Designing a minibinder for a four helix bundle protein

The target is a four helix bundle protein from a Gemmatimonadaceae bacterium.

Target sequence: MEIWQRAHAMAMDVHRASGRMRGATHVSLRNQLVRAAMSVPTNIVEGRAQRTEPDFRRFLGYAVASLDEVEYHLIVARDIKAMKDPDFRSLLAQVTLIRKQTHALIKKLKPAATSQKSR

Starting binder: MSELEERFERLLEAVRNDESEGELERLAEEFAEEARREARDRRELSRTFEEYQRRFYEEFLADPEDASDDEAIAYILLYNASRRVLEAA

Folding the sequences together gives this model.
């Protein structure tokens, strides 16, 4: 599977798990988790549409930042007992795998020219 | 060793041998179907899936950053196959 396909599957699993996070006390956490999860595949797909490797690389960086948000929200959800361990474990495994593969792809792409300037 | 345990061990062996994701998926699905055949009801099936998923996770994914891609993929496939079978039961 390509990285964007894994990110899409992860986002769908977040939607499914968020449906089990019922109760008014979890609405804000649930919304933040879903938003962050959807941003991951969105940024990868947008990056693929870019014309240059540095621009693609930049969007992959945004995807990594979104993965970090998802992980933080997952940790909170587990700790306040809004998410059960099987869902947490599966989603954490998916986040970690996608992050590793996204970093590997970033390393293969040409970075932007150095922006360091003379004073 | 039970038939279910044998199928679980086959999945673990496929991970260790770097078999393809398609093969890992097939083995995860065969494990989940065997569990369904052996379980007496949905509650027992659910407990069985949680037990095997926990065993896999503790062995290979206690630190997810240290897991190989194949270990993580196999766990995810195991979780997904289990969920689909449980929902259909």
């Amino acid at each position: 599977m390509e990285i964007w396909q894994r990110a899409h599957a992860m986002a769908m699993d977040v939607h499914r798990a968020s449906g089990r996070m019922r109760g008014a006390t979890h609405v804000s956490l649930r919304n933040q988790l879903v938003r962050a999860a959807m941003s991951v595949p969105t940024n990868i797909v947008e990056g693929r549409a870019q014309r240059t490797e540095p621009d693609f690389r930049r969007f992959l960086g945004y995807a990594v930042a979104s993965l970090d948000e998802v992980e933080y929200h997952l940790i909170v959800a587990r700790d306040i007992k809004a998410m059960k361990d099987p869902d947490f474990r599966s989603l954490l495994a998916q986040v970690t795998l996608i992050r590793k593969q996204t970093h590997a792809l970033i390393k293969k792409l040409k970075p932007a020219a150095t922006s360091q300037k003379s004073r | 060793m039970s038939e279910l345990e044998e199928r679980f061990e086959r999945l673990l062996e496929a991970v260790r041998n770097d078999e393809s994701e398609g093969e890992l998926e097939r083995l995860a699905e065969e494990f989940a179907e065997e569990a369904r055949r052996e379980a007496r009801d949905r509650r027992e099936l659910s407990r069985t899936f949680e037990e095997y998923q926990r065993r896999f996770y503790e062995e290979f994914l206690a630190d997810p950053e240290d897991a190989s891609d194949d270990e993580a993929i196999a766990y995810i496939l195991l979780y997904n196959a289990s969920r689909r079978v449980l929902e259909a039961a």

Every structure and binding outcome here is computed, and none is measured.

Problem: Where does the binder variant p.Pro64Arg stand against the starting sequence, the first working design?

Solution: Behind it in predicted binding. The loop proline rests against target Leu92 and Thr96, while arginine keeps only Leu92, which may explain the drop.

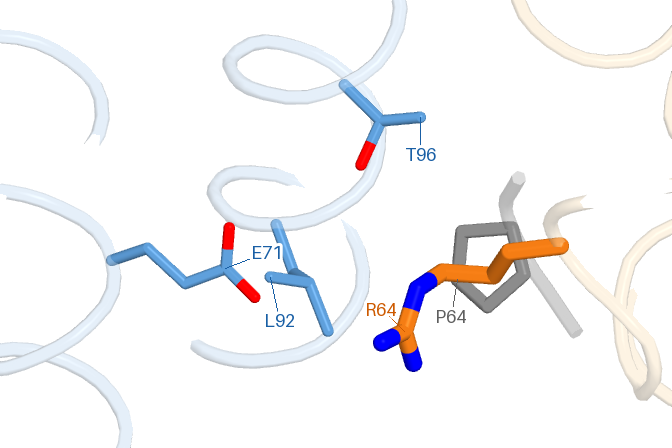
Close-up of p.Pro64Arg with target Glu71, Leu92 and Thr96, showing the old side chain in gray, the new in orange and target residues in blue. Throughout, dashed lines are the polar contacts of just the one model drawn; the description keeps to bonds found in a majority of the models.

Problem: What happens to affinity with p.Glu50Ile/p.Ala72Leu/p.Tyr75Asn/p.Ile76Thr?

Solution: Predicted affinity falls sharply, and the binder cannot be placed reliably. In helix 4, Tyr75 had covered target Arg89 and Ser90, and Ile76 target Ala93 and Gln94. Smaller polar replacements may strip that cover, though no substitution is isolated.

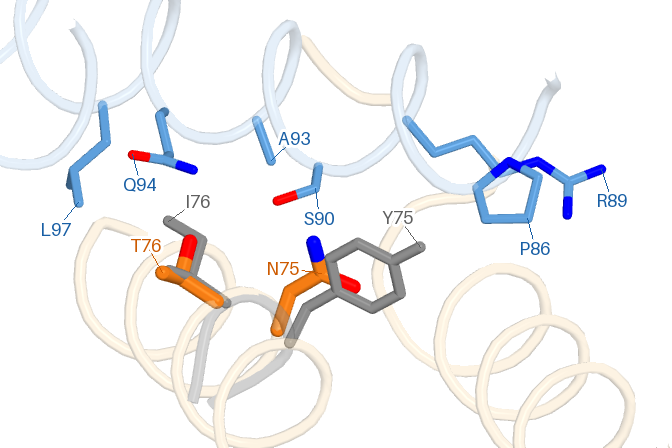
p.Ile76Thr and p.Tyr75Asn laid onto the earlier pose, near target Arg89, Ser90, Ala93 and Gln94.

Problem: True or false: p.Pro64Trp weakens binding.

Solution: True, and by a wide predicted margin. Tryptophan only grazes target Leu92 and Thr96, and binder Asp69 loses its hydrogen bond to target Gln101. The bulky ring may unsettle the loop.

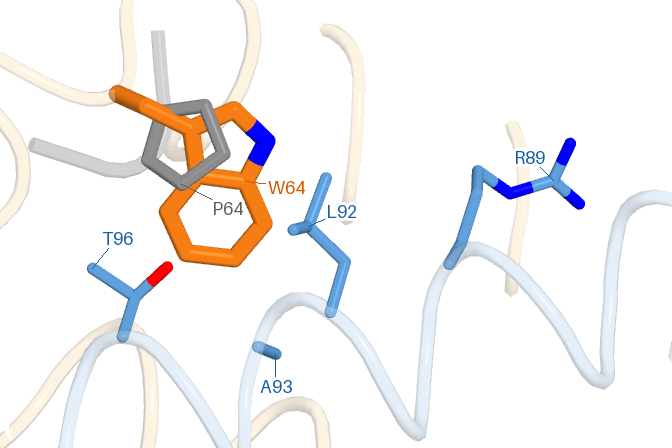
p.Pro64Trp with target Leu92 and Thr96.

Problem: How does p.Pro64Tyr/p.Asp69Glu/p.Ala72Glu/p.Ile73Lys compare with the working design?

Solution: It is predicted to trail far behind. Tyr64 loses target Thr96, and the salt bridge to target Lys100 passes from binder position 69 to 72. Lys73 brings positive charge near target Arg6, where isoleucine had nestled, so repulsion may contribute.

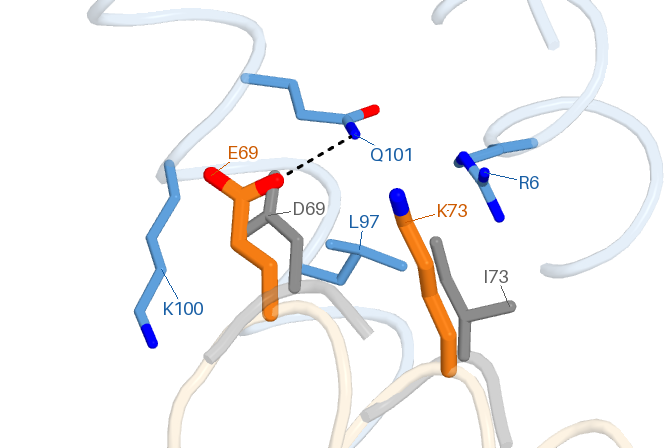
p.Asp69Glu and p.Ile73Lys with target Arg6, Leu97, Lys100 and Gln101.

Problem: What does p.Glu21Asp/p.Tyr57Trp/p.Asp69Ile/p.Tyr75Trp do to affinity?

Solution: Computed affinity drops steeply, with no trustworthy binding position. Isoleucine cannot reproduce Asp69's salt bridge to target Lys100, Asp21 has less reach toward target Arg6, and two tryptophans might crowd target Arg89. The cause remains uncertain.

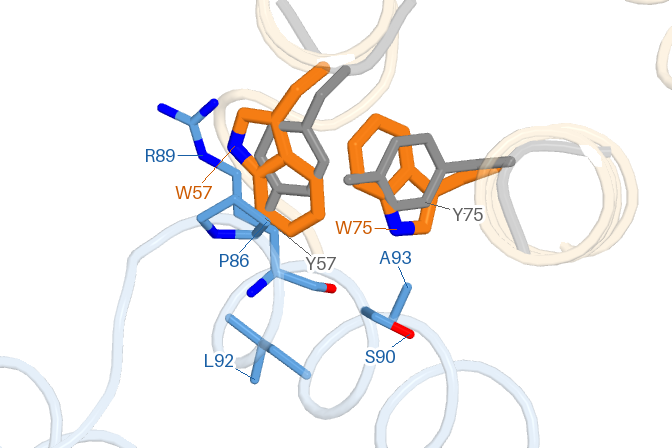
p.Tyr75Trp and p.Tyr57Trp with target Arg89, Ser90 and Ala93.

Problem: True or false: p.Ala72Leu makes a weaker binder.

Solution: False, the binder is predicted to be stronger. From helix 4, alanine scarcely reaches target Leu97. Leucine meets target Ala93, Thr96 and Leu97, apparently filling a largely nonpolar gap. This candidate becomes the working design.

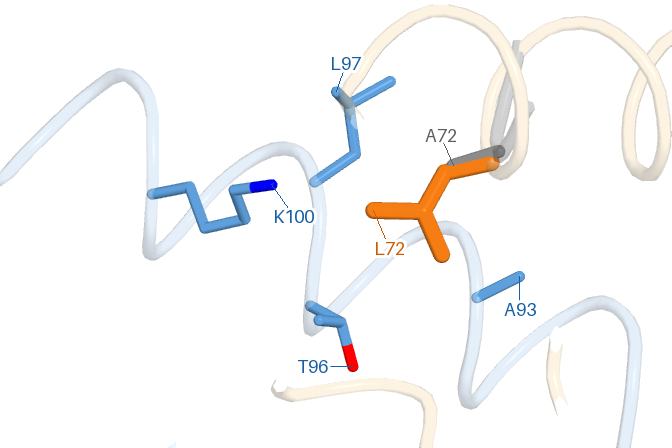
p.Ala72Leu with target Ala93, Thr96 and Leu97.

Problem: Where does p.Ser68Thr/p.Leu72Phe/p.Tyr79His/p.Arg83Ala stand?

Solution: Behind the working design in predicted binding. Phe72 keeps leucine's partners and adds target Lys100, His79 adds hydrogen bonds to target Ser90 and the Pro86 backbone, and Ala83 lets go of target Arg16. These contacts do not readily explain the decline.

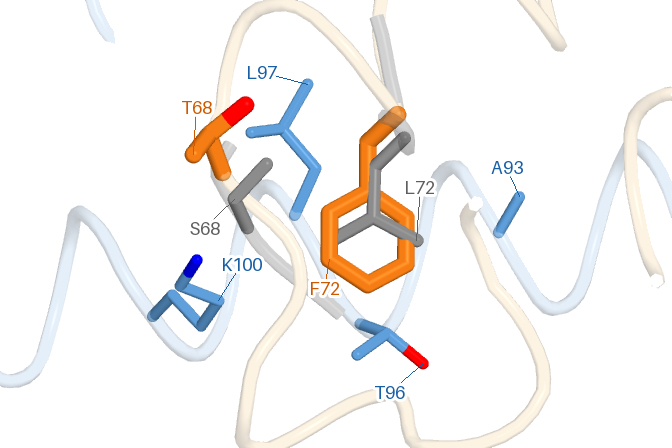
p.Leu72Phe and p.Ser68Thr with target Ala93, Thr96, Leu97 and Lys100.

Problem: How does affinity respond to p.Gln53Glu/p.Tyr57Arg/p.Leu72Asp/p.Tyr79Ala?

Solution: Predicted affinity falls heavily. The binder shifts, with Glu53 pairing with target Arg89 and Asp72 taking target Lys100 from binder Asp69. Arg57 faces like charge at target Arg89, and Ala79 loses target Pro86 and Asp87. The new salt bridges seem unable to offset the lost fit.

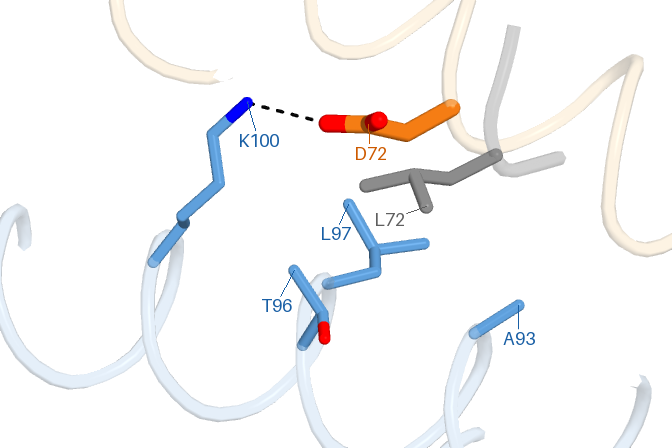
p.Leu72Asp with target Ala93, Thr96, Leu97 and Lys100.

Problem: True or false: p.Asn17Glu/p.Pro64Arg/p.Asn80Arg/p.Arg84Ala weakens binding.

Solution: False, modelled binding strengthens, and all four substitutions enter the working design. Pro64 had come to merely brush target Leu92 and Thr96. Arg64 lies against both, hydrogen-bonds to Thr96 and forms a salt bridge with target Glu71. Where Asn80 hardly reached target Asp13, Arg80 pairs with it and hydrogen-bonds to target Gln94. Binder positions 17 and 84 make no lasting contact.

The arginines plausibly help by reaching acidic partners, but neither is isolated here, and p.Pro64Arg alone set the starting binder back.

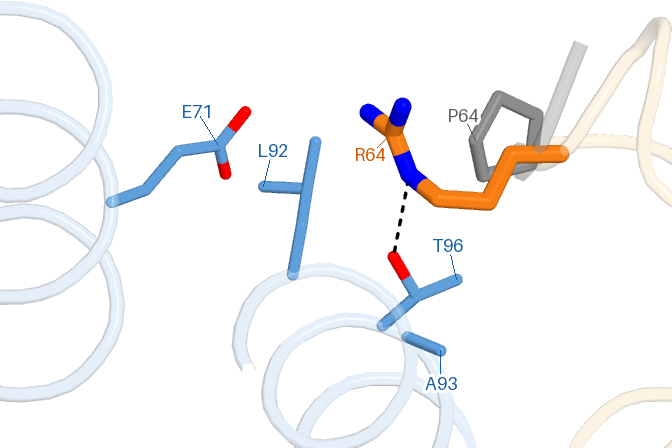
p.Pro64Arg with target Glu71, Leu92 and Thr96.

Problem: Where does p.Arg83Glu stand against the working design?

Solution: Level in predicted binding, so it is not kept. Glutamate in helix 4 turns repulsion from target Arg20 into a salt bridge. However, it nears negative target Asp87, and binder Glu87 loses its own bridge to Arg20, so the effects may cancel.

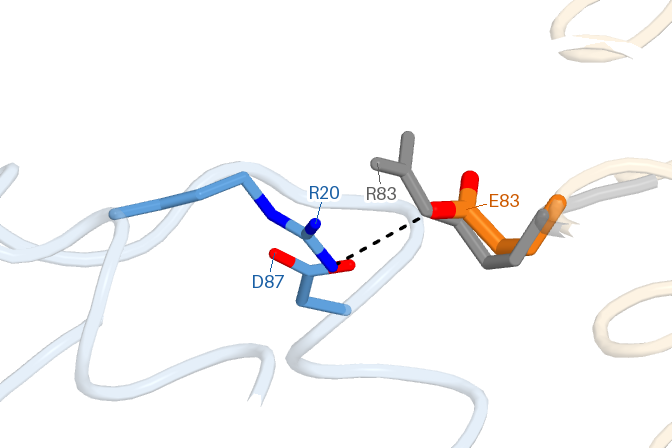
p.Arg83Glu with target Arg20 and Asp87.

Problem: What happens to affinity with p.Arg54Gln?

Solution: Predicted affinity holds steady, and Arg54 stays. Either side chain on helix 3 only skims target Arg89, suggesting little is at stake.

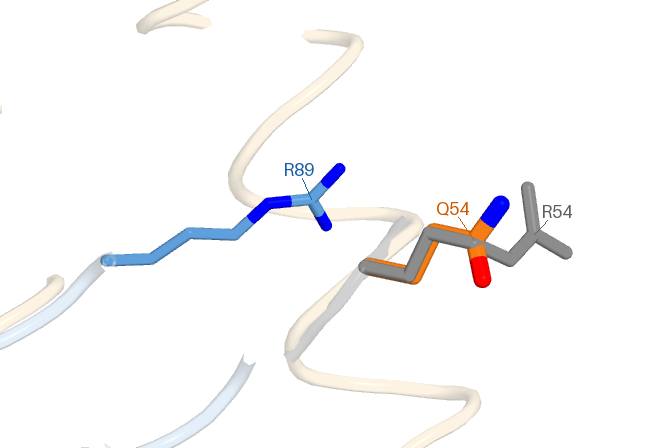
p.Arg54Gln with target Arg89.

Problem: True or false: p.Arg83Gln weakens binding.

Solution: False; computed binding barely shifts, and Arg83 stays. Glutamine removes the like charge beside target Arg20 but also most of the contact, perhaps an even trade.

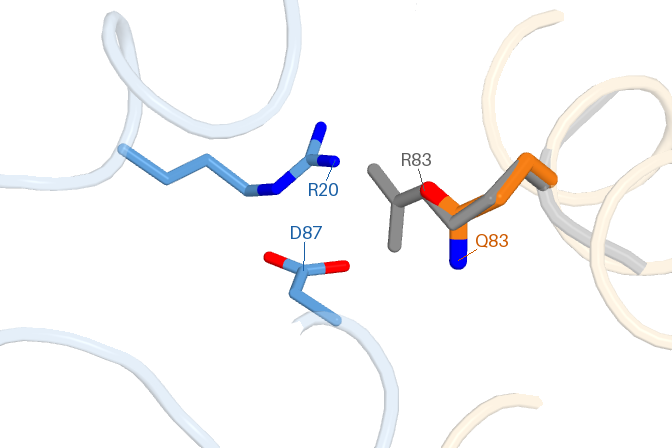
p.Arg83Gln with target Arg20 and Asp87.

Problem: How does p.Glu50Asp/p.Arg64Ile/p.Arg83Ser/p.Ala84Arg compare?

Solution: It is predicted to match the working design, which stays. Asp50 loosens from target Pro86, and Ser83 leaves target Arg20. Ile64 trades arginine's polar bonds for nonpolar contact with target Leu92, Ala93 and Thr96, so the Glu71 salt bridge appears dispensable in this combination.

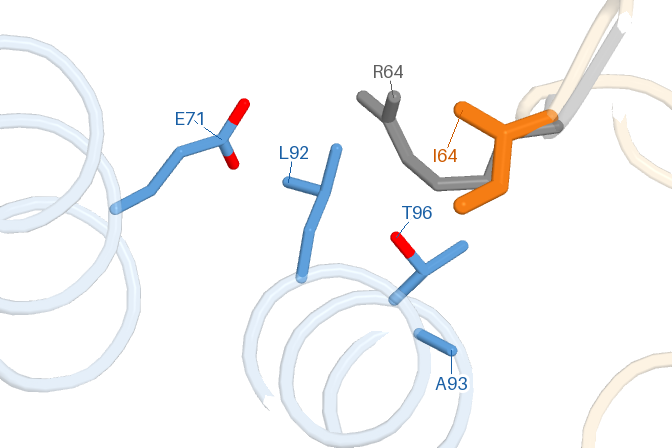
p.Arg64Ile with target Glu71, Leu92, Ala93 and Thr96.

Problem: What does p.Ile76His do to affinity?

Solution: Predicted affinity falls sharply. Histidine gains a hydrogen bond to target Gln94 but abandons target Ala93, while binder Arg80 loses its bond to Gln94. A polar ring seems a poor substitute for isoleucine's nonpolar fit mid-interface.

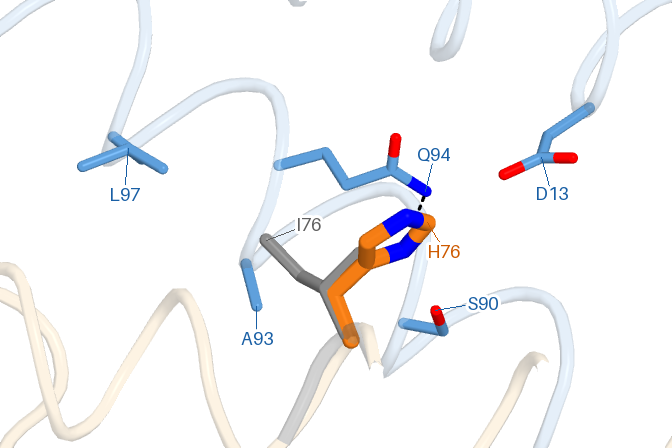
p.Ile76His with target Ala93 and Gln94.

Problem: True or false: p.Tyr57His weakens binding.

Solution: False; predicted binding hardly moves, and Tyr57 stays. Both rings lean from helix 3 onto target Arg89, so the smaller one apparently suffices.

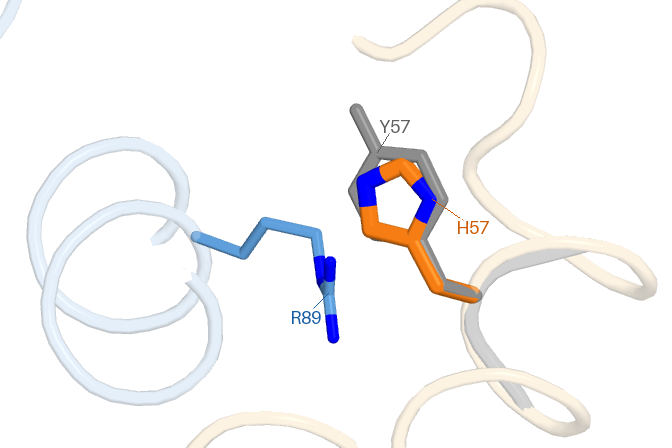
p.Tyr57His with target Arg89.

Problem: Where does p.Ser68Trp/p.Leu72Asn/p.Tyr79Asp/p.Arg83Tyr stand?

Solution: Far behind the working design in predicted binding. Asn72 retains only faint contact with leucine's partners, and Trp68 finds no steady partner. Asp79 and Tyr83 engage target Arg16, but tyrosine's hold from position 79 on target Arg20, Pro86 and Asp87 disappears, as do binder Arg64's polar bonds. These losses probably add up.

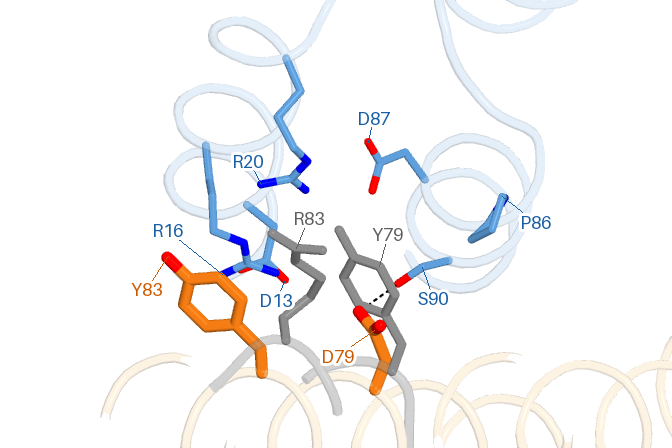
p.Tyr79Asp and p.Arg83Tyr with target Arg16, Arg20, Pro86, Asp87 and Ser90.

Problem: How does affinity respond to p.Arg54Tyr/p.Leu72Val/p.Tyr79Phe/p.Arg80Ile?

Solution: Modelled affinity drops steeply. Shorter Val72 reaches only target Ala93. Phe79 lacks the hydroxyl that bonded to target Arg20 and Asp87, and Ile80 loses target Asp13 and Gln94. Binder Arg83 picks up Asp13, apparently without making up the difference.

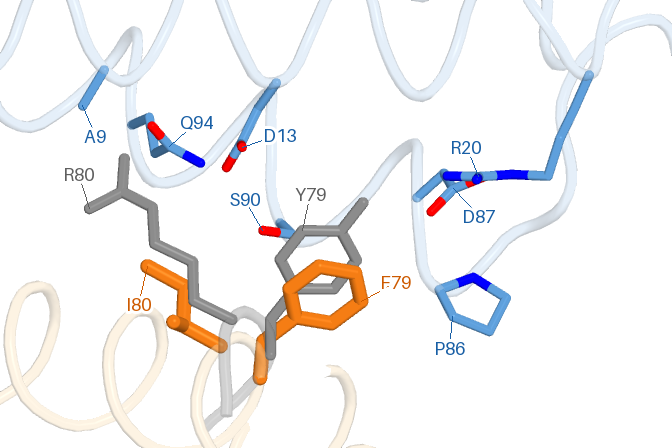
p.Tyr79Phe and p.Arg80Ile with target Asp13, Arg20, Asp87 and Gln94.

Problem: True or false: p.Asp69Tyr/p.Ile73Val/p.Tyr75Glu/p.Arg80Gln weakens binding.

Solution: True, it is predicted to be much weaker. Tyr69 and Gln80 still meet target Lys100 and Asp13, respectively, but without salt bridges. Val73 loses target Arg6, and Glu75 loses target Arg89 and Ala93. Lost charge pairing and thinner packing may both matter.

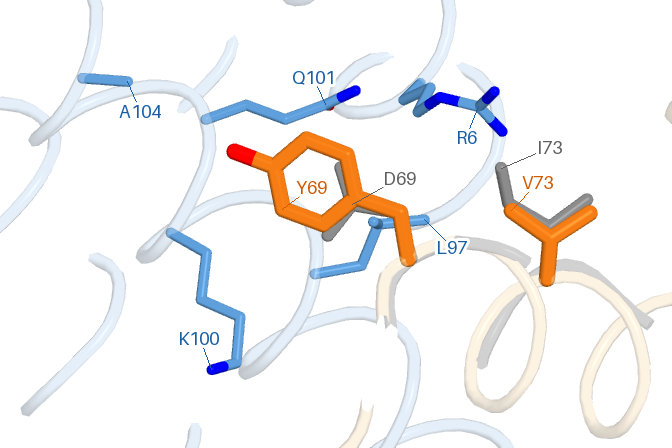
p.Asp69Tyr and p.Ile73Val with target Arg6, Leu97, Lys100 and Gln101.

Problem: Where does p.Tyr75Phe stand?

Solution: Level with the working design in predicted binding, so Tyr75 stays. Phenylalanine covers the same target Arg89, Ser90 and Ala93, suggesting that the hydroxyl adds little.

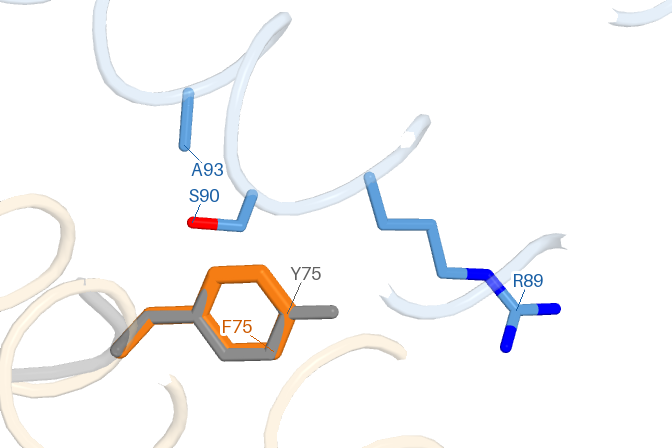
p.Tyr75Phe with target Arg89, Ser90 and Ala93.

The best design carries p.Asn17Glu/p.Pro64Arg/p.Ala72Leu/p.Asn80Arg/p.Arg84Ala. It has a confidently modelled interface and is predicted to bind far better than the starting binder.

Final binder: MSELEERFERLLEAVREDESEGELERLAEEFAEEARREARDRRELSRTFEEYQRRFYEEFLADREDASDDELIAYILLYRASRAVLEAA

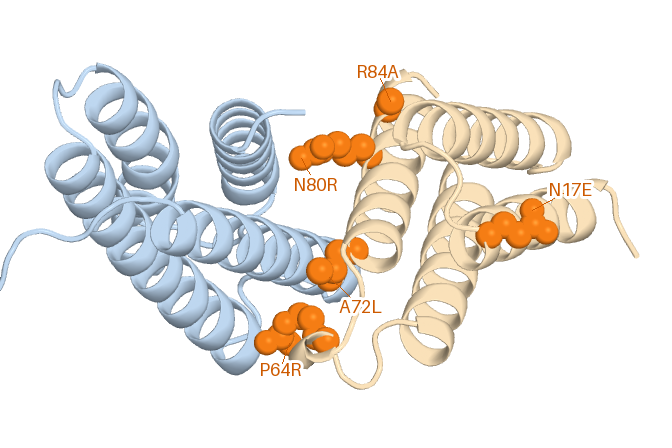
The whole final complex, with the target pale blue, the binder pale orange and side chains that differ from the start as orange spheres.

The predictions favor a nonpolar core on binder helix 4: leucine at 72 against target Ala93, Thr96 and Leu97, isoleucine at 76 against target Ala93 and Gln94, and tyrosine or phenylalanine at 75 over target Arg89 and Ser90. With evidence only from combined substitutions, they also favor Ile73 and the surrounding polar partners: binder Asp69 for target Lys100 and Gln101, binder Tyr79 for target Arg20 and Asp87, and binder Arg80 for target Asp13 and Gln94.

Binder position 64 depends on context, accommodating arginine or isoleucine in later combinations, while positions 54, 57 and 83 tolerate the single changes tried. The predictions argue against tryptophan at 64, histidine at 76 and, less directly, polar side chains at 72 or positive charge facing target Arg6 and Arg89. They give no support to trading the core's nonpolar fit for an extra hydrogen bond or salt bridge.